Scientist: The target is a stress-response A/B barrel domain-containing protein from an unclassified Acidobacteriota bacterium.
Target sequence: MIRHIVLFNLKPDLEAADRDWLFGQIQGLGKIASARRLAINRLLDPREGWYKERISAEYGWALTMEFDDEDGLYAYQKDPQHVTVAAEIRKRVTNIKVVDFVNVTTFAG
Starting binder, an antibody Fv, with residues counted straight along each chain: VH: EVQLVESGGGLVQPGGSLRLSCAASGFTISEYNTHWVRQAPGKGLEWVAYIHVNLRMNDYADSVKGRFTISADTSKNTAYLQMNSLRAEDTAVYYCSRFNWIVETKKLEVYWGQGTLVTVSS VL: DIQMTQSPSSLSASVGDRVTITCRASQAISFLLAWYQQKPGKAPKLLIYAADDLESGVPSRFSGSGSGTDFTLTISSLQPEDFATYYCQSFTFRGTFGQGTKVEIK

Structure prediction before any mutation:
């Protein structure tokens, strides 16, 4: 299982309707057959100040996705819908970072 | 089972205020987009507003922006639509709805309440 | 805001007719379009999602097509229970509806 994580910050002057359109397009990436999970995540504002001091606040948003394997990830990356949506994301963010993790161990029970 | 139950409709004069409630059961309201959709008598469906509590996101149709406020109380699993400065054209049946794209199933999930009537009349 | 324009706004048809309804988005929405059927006094019923995917329990005489800005709902052979109003909806996080198409008995 591949965990695909895209950390990003939206441009501060992005209109709400344009953000909603973009998040709709991101949601639509879930139709790509190899995508097993997709979530849009907001940066936690920790209740506890001591914890807030321990964590990064560099990115306000995360797109998280799961694929069965690298074949699924590359099929997604090459999909024309992904290529289009990725371009639209890049127009609307100030910074972006992509990391991919391979699942080593899953603990059950 | 997923259920949405609207309440709070009634007769109100122009310029008045009204608060609609949408009680949700069978799911946690803060995890999904919750929508208000209205339908004036003999007219089509009009999307009004949405809220996603966990994402801290909401927005409104231009026709109601500045007059209506969507909110939620997660402890009661309930969404609200506060309607201020009401006009005759706000007369409609107001539906609470949940429609979300679900990636795990590759489906759009759609649930509707029964609707609540708001009449704005002198 | 995305505008959704349906055509026609109404039509008259007979049982057994092929009916076609179109929907145009003012901005590209990919496949993020749903079709609903609504009868008087009832909440809308989902027919088609993701432009061309048939909802469970919906008869196969209903079909959808299109992507981007231009979308079509087709009823291949109209049945008595199909006289209703039909709506398209974009679901790009917001949920804008078309104005509806009323299908009436000729």
């Amino acid at each position: 299982m591949i965990r695909h994580i895209v950390l990003f910050n939206l441009k501060p002057d992005l209109e709400a309707a344009d953000r909603d359109w973009l998040f709709g397009q991101i949601q639509g990436l879930g139709k790509i057959a190899s995508a097993r999970r997709l979530a849009i995540n907001r940066l936690l504002d920790p209740r506890e100040g001591w914890y807030k001091e321990r964590i990064s606040a560099e990115y306000g948003w995360a797109l998280t996705m799961e694929f069965d394997d690298e074949d699924g990830l590359y099929a997604y990356q090459k999909d024309p819908q992904h290529v289009t949506v990725a371009a639209e994301i890049r127009k609307r963010v100030t910074n972006i970072k992509v990391v991919d993790f391979v699942n080593v161990t899953t603990f059950a029970g | 089972e997923v259920q949405l139950v609207e309440s709070g409709g009634g007769l109100v004069q122009p310029g008045g205020s009204l608060r609609l409630s949408c009680a949700a059961s069978g799911f946690t309201i803060s995890e999904y987009n919750t929508h208000w959709v209205r339908q004036a008598p003999g007219k089509g469906l009009e999307w009004v507003a949405y809220i996603h509590v966990n994402l801290r996101m909401n927005d409104y149709a231009d026709s109601v922006k500045g007059r209506f406020t969507i909110s939620a109380d997660t402890s009661k699993n309930t969404a609200y639509l506060q309607m201020n400065s009401l006009r005759a054209e706000d007369t409609a049946v107001y539906y609470c709805s949940r429609f979300n794209w679900i990636v795990e199933t590759k489906k759009l999930e759609v649930y509707w309440g029964q609707g609540t009537l708001v009449t704005v009349s002198s | 805001d995305i505008q959704m324009t349906q055509s026609p706004s109404s039509l008259s048809a007979s049982v057994g007719d092929r009916v076609t309804i179109t929907c145009r988005a003012s901005q590209a929405i990919s496949f993020l379009l749903a079709w609903y059927q609504q009868k008087p006094g009832k909440a809308p019923k989902l027919l088609i999602y993701a432009a061309d995917d048939l909802e469970s329990g919906v008869p196969s005489r209903f079909s959808g097509s299109g992507s981007g800005t231009d979308f079509t709902l087709t009823i291949s052979s109209l049945q008595p229970e199909d006289f209703a109003t039909y709506y398209c909806q974009s679901f790009t996080f917001r949920g804008t509806f078309g104005q509806g198409t009323k299908v009436e008995i000729k």
The structures and the direction of every binding change here are computer predictions, and no measurement has confirmed them.

Scientist: The first variant carries two mutations: VH L to F at position 55 and VL D to S at position 53. L55 packs against the target's I40 and N41, and D53 forms a salt bridge with its K31. Is that a gain or a loss for binding, in your view?

Colleague: Seemingly neither; the predictions call it a wash. F55 stays on I40 and trades N41 for W61, while S53 has no steady partner. Phenylalanine is still hydrophobic, which probably helps it keep I40. The pair can't show whether that offsets the lost salt bridge.

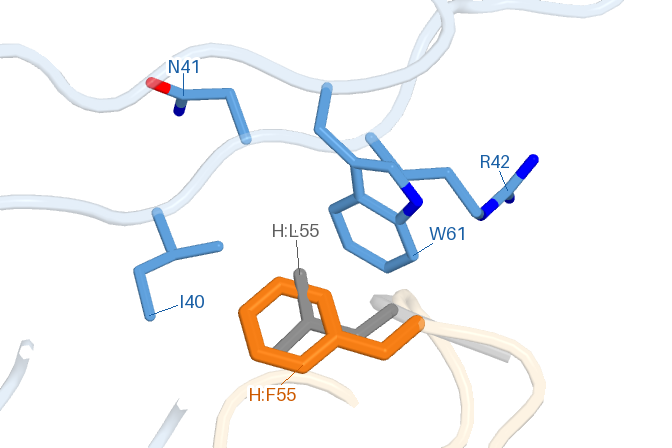
Close-up of VH L to F at position 55, with the old side chain gray, the new one orange, and target residues I40, N41, R42 and W61 blue. The close-ups each come from a single predicted structure, whose polar contacts are dashed; the text follows the consensus of the predictions, so the two can differ.

Scientist: Next, two VL mutations: F to S at position 31 and F to T at position 93. F31 lies over the target's G28, K31 and Q81, and F93 sits on D20 and F23. Does this variant bind more tightly or more loosely than the working design?

Colleague: Far more loosely, by prediction. The model can't place the variant reliably, so there are no new contacts to read. Two aromatic rings give way to small polar side chains, and the likely cost is lost packing surface. How the blame divides is unknown.

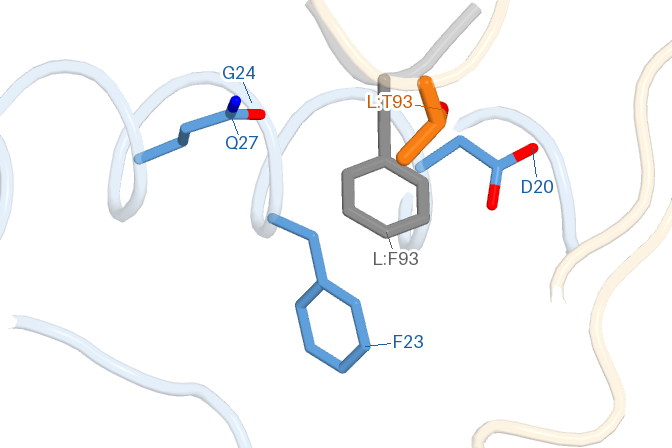
Close-up of VL F to T at position 93, with target residues D20, F23, G24 and Q27.

Scientist: Now VH Y to S at position 50 with VH N to T at position 58. Y50 hydrogen-bonds to the target's D20 and packs on it; N58 only grazes R19. How does binding shift, if at all?

Colleague: It shifts sharply downward in the predictions. Again the model offers no dependable placement. Serine is much smaller than tyrosine and has no ring to lay against D20, which may be the main loss, though N58T came along with it.

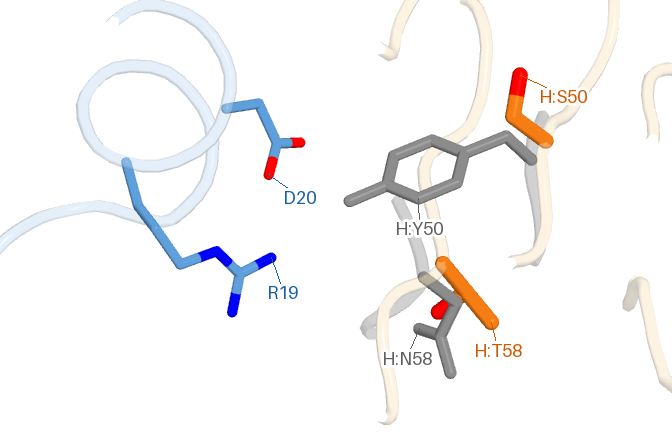
Close-up of VH Y to S at position 50 and N to T at position 58, with target residues R19 and D20.

Scientist: Take VH N to Y at position 54 and VL Q to M at position 27. N54 reaches the target's R42 through a backbone hydrogen bond, and Q27 packs on W21. Would you call the result a stronger or weaker binder?

Colleague: Neither; it is predicted to be comparable to before. Y54 keeps the backbone hydrogen bond to R42, M27 stays on W21, and VL F93 newly packs on I40. A bond made by the backbone can survive a change of side chain, which probably explains why so little moves.

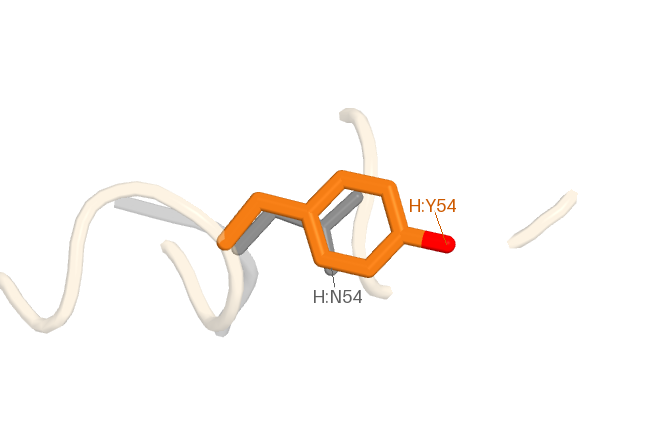
Close-up of VH N to Y at position 54, with no target residue close enough to be drawn.

Scientist: The next variant has VH L to E at position 55 and VH K to Y at position 106. L55 is the residue on I40 and N41. The K106 side chain hydrogen-bonds to the target's backbone at G30, I32 and A35. Is this one going to bind worse?

Colleague: Yes, much worse, according to the predictions. No trustworthy pose comes out. Glutamate puts a charge where a hydrophobic side chain met I40, and tyrosine lacks lysine's positive charge. Either could hurt, and the pair doesn't separate them.

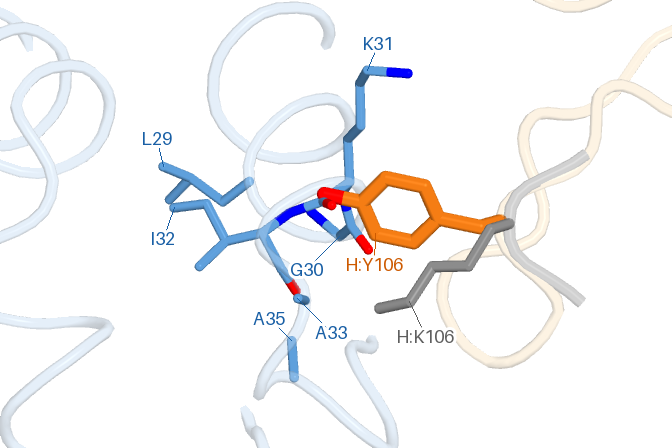
Close-up of VH K to Y at position 106, the variant laid onto the earlier design's pose, with target residues L29, G30, K31, I32, A33 and A35.

Scientist: Position 55 again: VH L to M, together with VL I to K at position 29. L55 still covers I40 and N41, and I29 just brushes the target's Q25. A gain or a loss?

Colleague: Seemingly neither; the predicted binding is about level. M55 packs on F23, I40 and W61, K29 lightly touches Q25 and T84, and VH K106 adds packing on A33. Methionine is hydrophobic like leucine, so it plausibly suits the same patch.

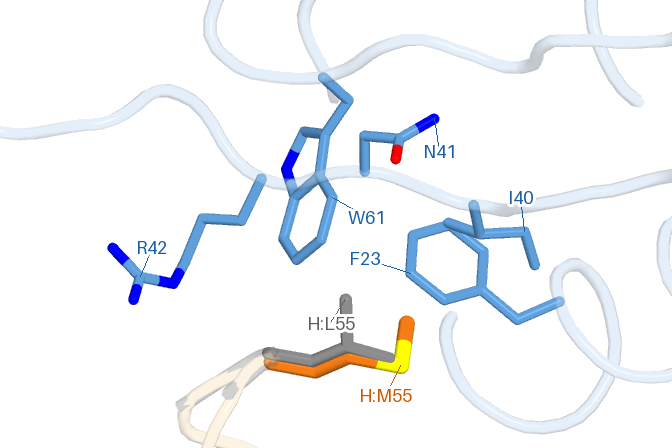
Close-up of VH L to M at position 55, with target residues F23, I40, N41, R42 and W61.

Scientist: So the starting design is still the working design. Now VH M to L at position 57 and VL S to N at position 30. M57 packs on the target's R19 and F23, while S30 skims Q25 and Q81. More tightly or more loosely?

Colleague: Far more tightly, by prediction, so both mutations are carried forward. L57 keeps R19 and F23 and adds W61. N30 touches its neighbors as lightly as before, and VH K106 now packs on K31 and A33. A hydrophobic side chain beside F23 and W61 is a sensible match, though the pair leaves N30's share open.

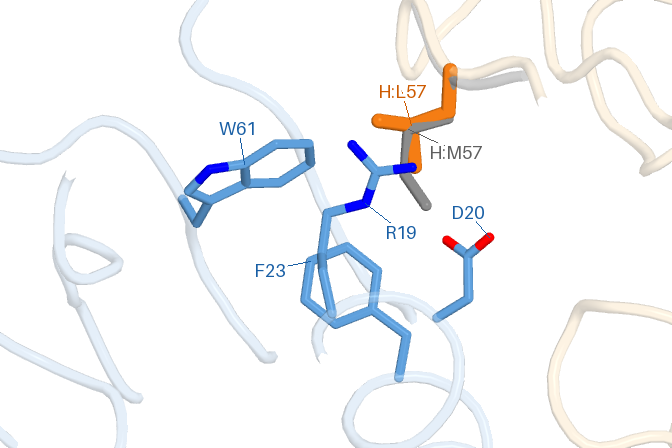
Close-up of VH M to L at position 57, with target residues R19, D20, F23 and W61.

Scientist: From that new working design, try VH Y to R at position 50 and VH N to Q at position 54. Y50 now hydrogen-bonds to both R19 and D20 and packs on D20; N54 holds R42 through its backbone. How does binding shift?

Colleague: Downward, and by a lot, in the predictions. R50 gains a salt bridge with D20 but sits near R19, another positive charge. Q54 keeps its backbone bond. VH L55 loses I40 and W61, and L57 loses W61. Repulsion between the two arginines is a likely contributor.

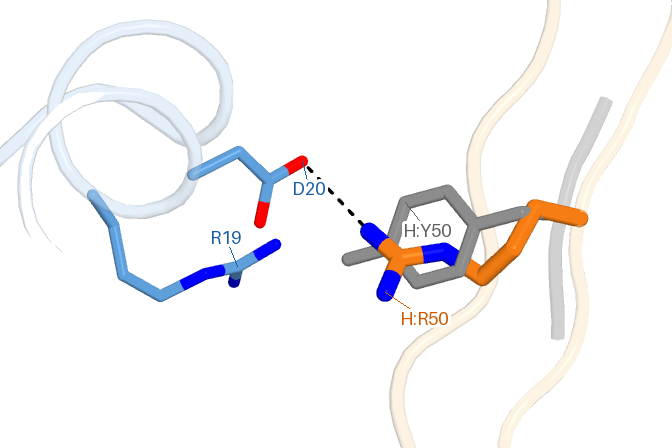
Close-up of VH Y to R at position 50, with target residues R19 and D20.

Scientist: Two VL mutations next: D to N at position 52 and F to Y at position 91. D52 makes a salt bridge with the target's K31, and F91 barely meets Q27. Stronger or weaker?

Colleague: Neither; the prediction is comparable to before, and the working design stands. N52 only skims K31, and Y91 has no steady contact. Asparagine has no charge to pair with K31, yet the predicted binding holds, so that salt bridge may not be essential.

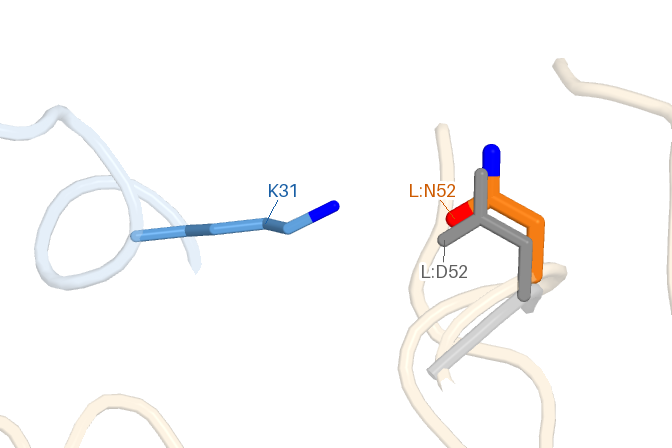
Close-up of VL D to N at position 52, with target residue K31.

Scientist: Then VL F to H at position 31 and VL T to G at position 92. F31 packs on G28, K31 and Q81, and T92 lightly touches D20, W21, G24 and Q25. Is this variant going to bind worse?

Colleague: No, better, the predictions say, so H31 and G92 join the working design. H31 stays on G28 and K31 but leaves Q81, and G92 grazes G24 and Q27. VL L32 gains packing on G28, while VH K106 gives up K31. Histidine is still aromatic, which may be why it holds its place, but G92 could share the credit.

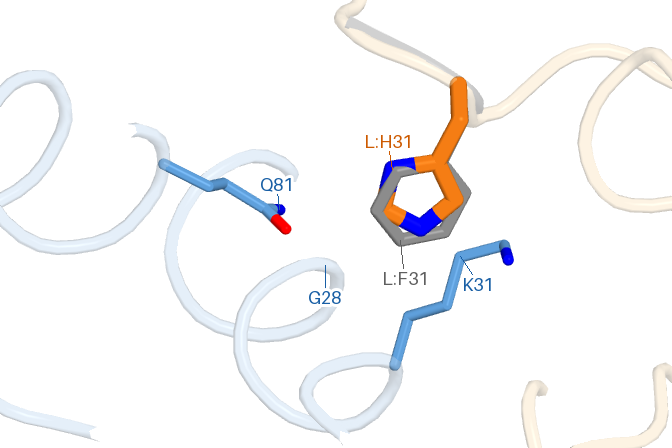
Close-up of VL F to H at position 31, with target residues G28, K31 and Q81.

Scientist: Back to VH: N to S at position 33 and L to F at position 57. N33 has no steady target contact, and L57 packs on R19, F23 and W61. Gain or loss?

Colleague: Seemingly a loss, and a large one, by prediction. F57 packs on the same three residues, and S33 still touches nothing steadily. Elsewhere, VH L55 loses N41, VH V103 loses A35, and VL R94 loses a salt bridge with D20. The larger ring may disturb its surroundings, but the contacts don't settle it.

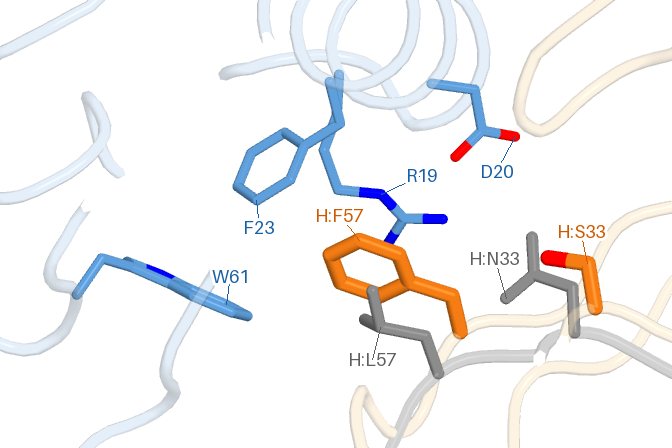
Close-up of VH L to F at position 57 and N to S at position 33, with target residues R19, D20, F23 and W61.

Scientist: What about VH L to Q at position 57 with VL L to T at position 32? L57 has those same three partners, and L32 packs on the target's G24 and G28. More tightly or more loosely than the working design?

Colleague: Far more loosely, as predicted, with no reliable pose to inspect. Both mutations replace a hydrophobic side chain with a polar one, a likely poor trade next to F23 and W61 in particular. Their separate costs aren't known.

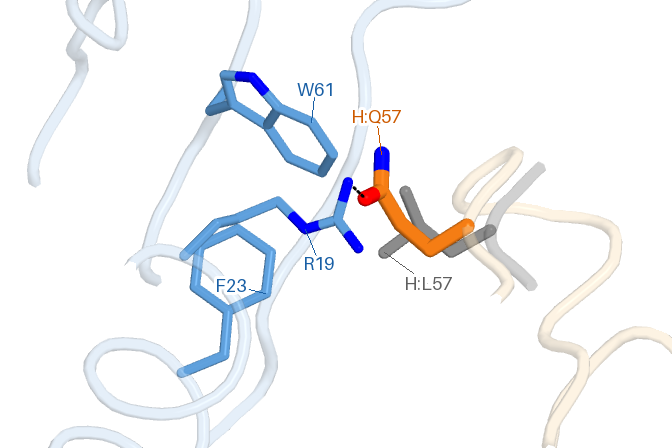
Close-up of VH L to Q at position 57, with target residues R19, F23 and W61.

Scientist: Now VH N to D at position 58 and VL F to Y at position 91. N58 has no steady contact here, and F91 merely grazes Q27. How does binding shift?

Colleague: It shifts upward in the predictions, and both mutations are kept. Neither D58 nor Y91 gains a steady target contact. The changes show up elsewhere: the VH W101 side chain hydrogen-bonds to the backbone of G30, and VH V103 packs on R36. The contacts don't explain how the mutations bring that about.

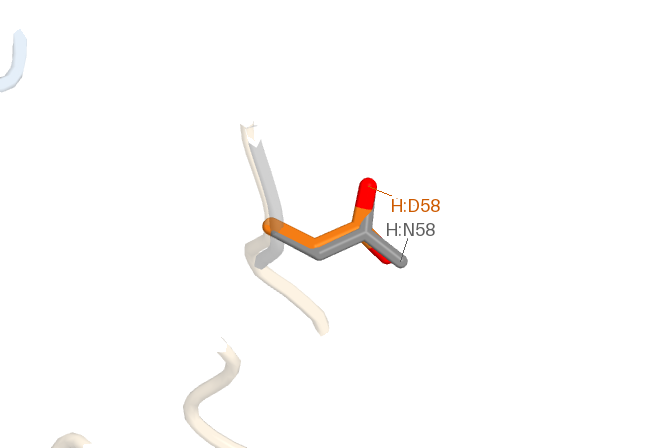
Close-up of VH N to D at position 58, with no target residue close enough to be drawn.

Scientist: Next, VH K to D at position 106 and VL L to Y at position 32. K106 bonds to the backbone of G30, I32 and A35 and packs on K31 and A33; L32 packs on G28. Stronger or weaker?

Colleague: Much weaker, by prediction, and the model can't settle on a pose. Aspartate is shorter than lysine and carries the opposite charge, so it probably can't stand in for it. L32Y may add to the damage.

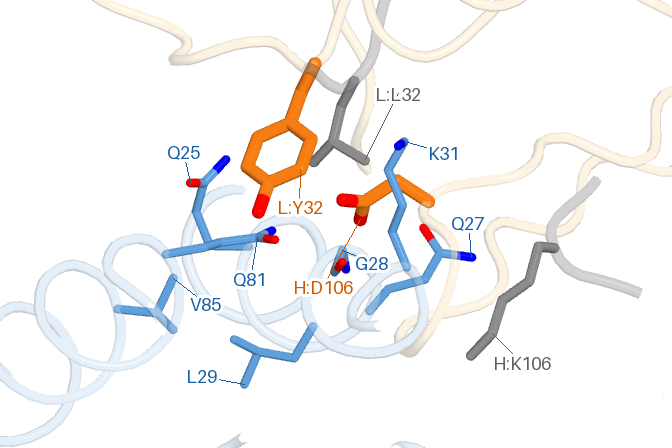
Close-up of VH K to D at position 106 and VL L to Y at position 32, the variant laid onto the earlier design's pose, with target residues Q25, Q27, G28, L29, K31, Q81 and V85.

Scientist: And VL D to N at position 53, with VL Y back to F at position 91? D53 lightly touches K31, and Y91 has no steady contact. Does it bind worse?

Colleague: Yes, worse, in the predictions, so neither is kept. N53 still skims K31, F91 touches nothing steadily, and VL N30 loses its packing on Q81. Asparagine drops a negative charge near K31, but losing that charge in D53S came with no predicted penalty, so the cause stays open.

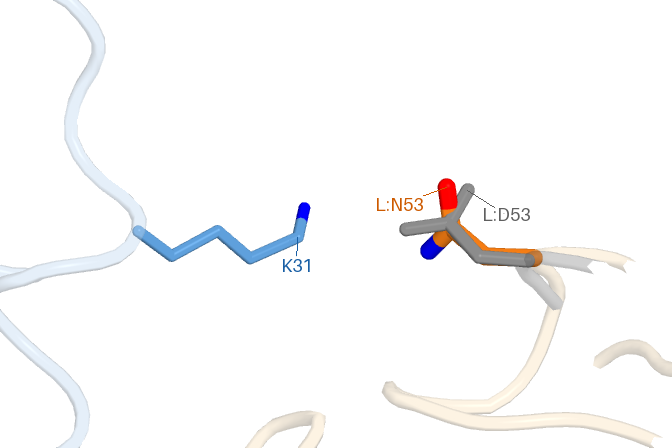
Close-up of VL D to N at position 53, with target residue K31.

Scientist: Which design stands at the end?

Colleague: The one with VH M57L and N58D, and VL S30N, F31H, F91Y and T92G. It is predicted to bind far more strongly than the start.
Final design: VH: EVQLVESGGGLVQPGGSLRLSCAASGFTISEYNTHWVRQAPGKGLEWVAYIHVNLRLDDYADSVKGRFTISADTSKNTAYLQMNSLRAEDTAVYYCSRFNWIVETKKLEVYWGQGTLVTVSS VL: DIQMTQSPSSLSASVGDRVTITCRASQAINHLLAWYQQKPGKAPKLLIYAADDLESGVPSRFSGSGSGTDFTLTISSLQPEDFATYYCQSYGFRGTFGQGTKVEIK

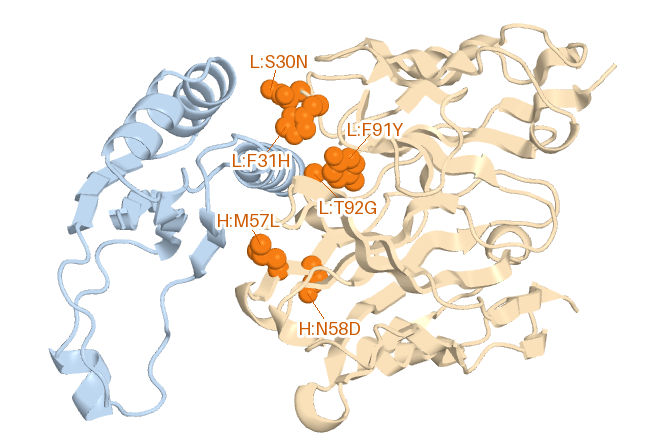
The whole final complex, target pale blue and binder pale orange, with side chains that differ from the start as orange spheres.

Scientist: So what does this target want from a binder?

Colleague: The predictions favor a hydrophobic VH center. Position 57 faces R19, F23 and W61 and does best with leucine; the variants with glutamine or phenylalanine there fare far worse, so matching contacts alone aren't enough. Position 55, near I40, tolerates leucine, phenylalanine or methionine, but glutamate is a poor bet.

Around it, keep tyrosine at VH 50 beside R19 and D20, and avoid serine or arginine. Keep lysine at VH 106, where its side chain reaches the backbone of G30, I32 and A35; tyrosine and aspartate both appear in much weaker variants. On VL, favor an aromatic at 31 over G28 and K31, and keep leucine at 32 and phenylalanine at 93. VH 54 looks forgiving, since its bond to R42 comes from the backbone.

The acids at VL 52 and 53 near K31 give a mixed picture. All these mutations were tried in pairs, so each lesson about a single position remains an inference.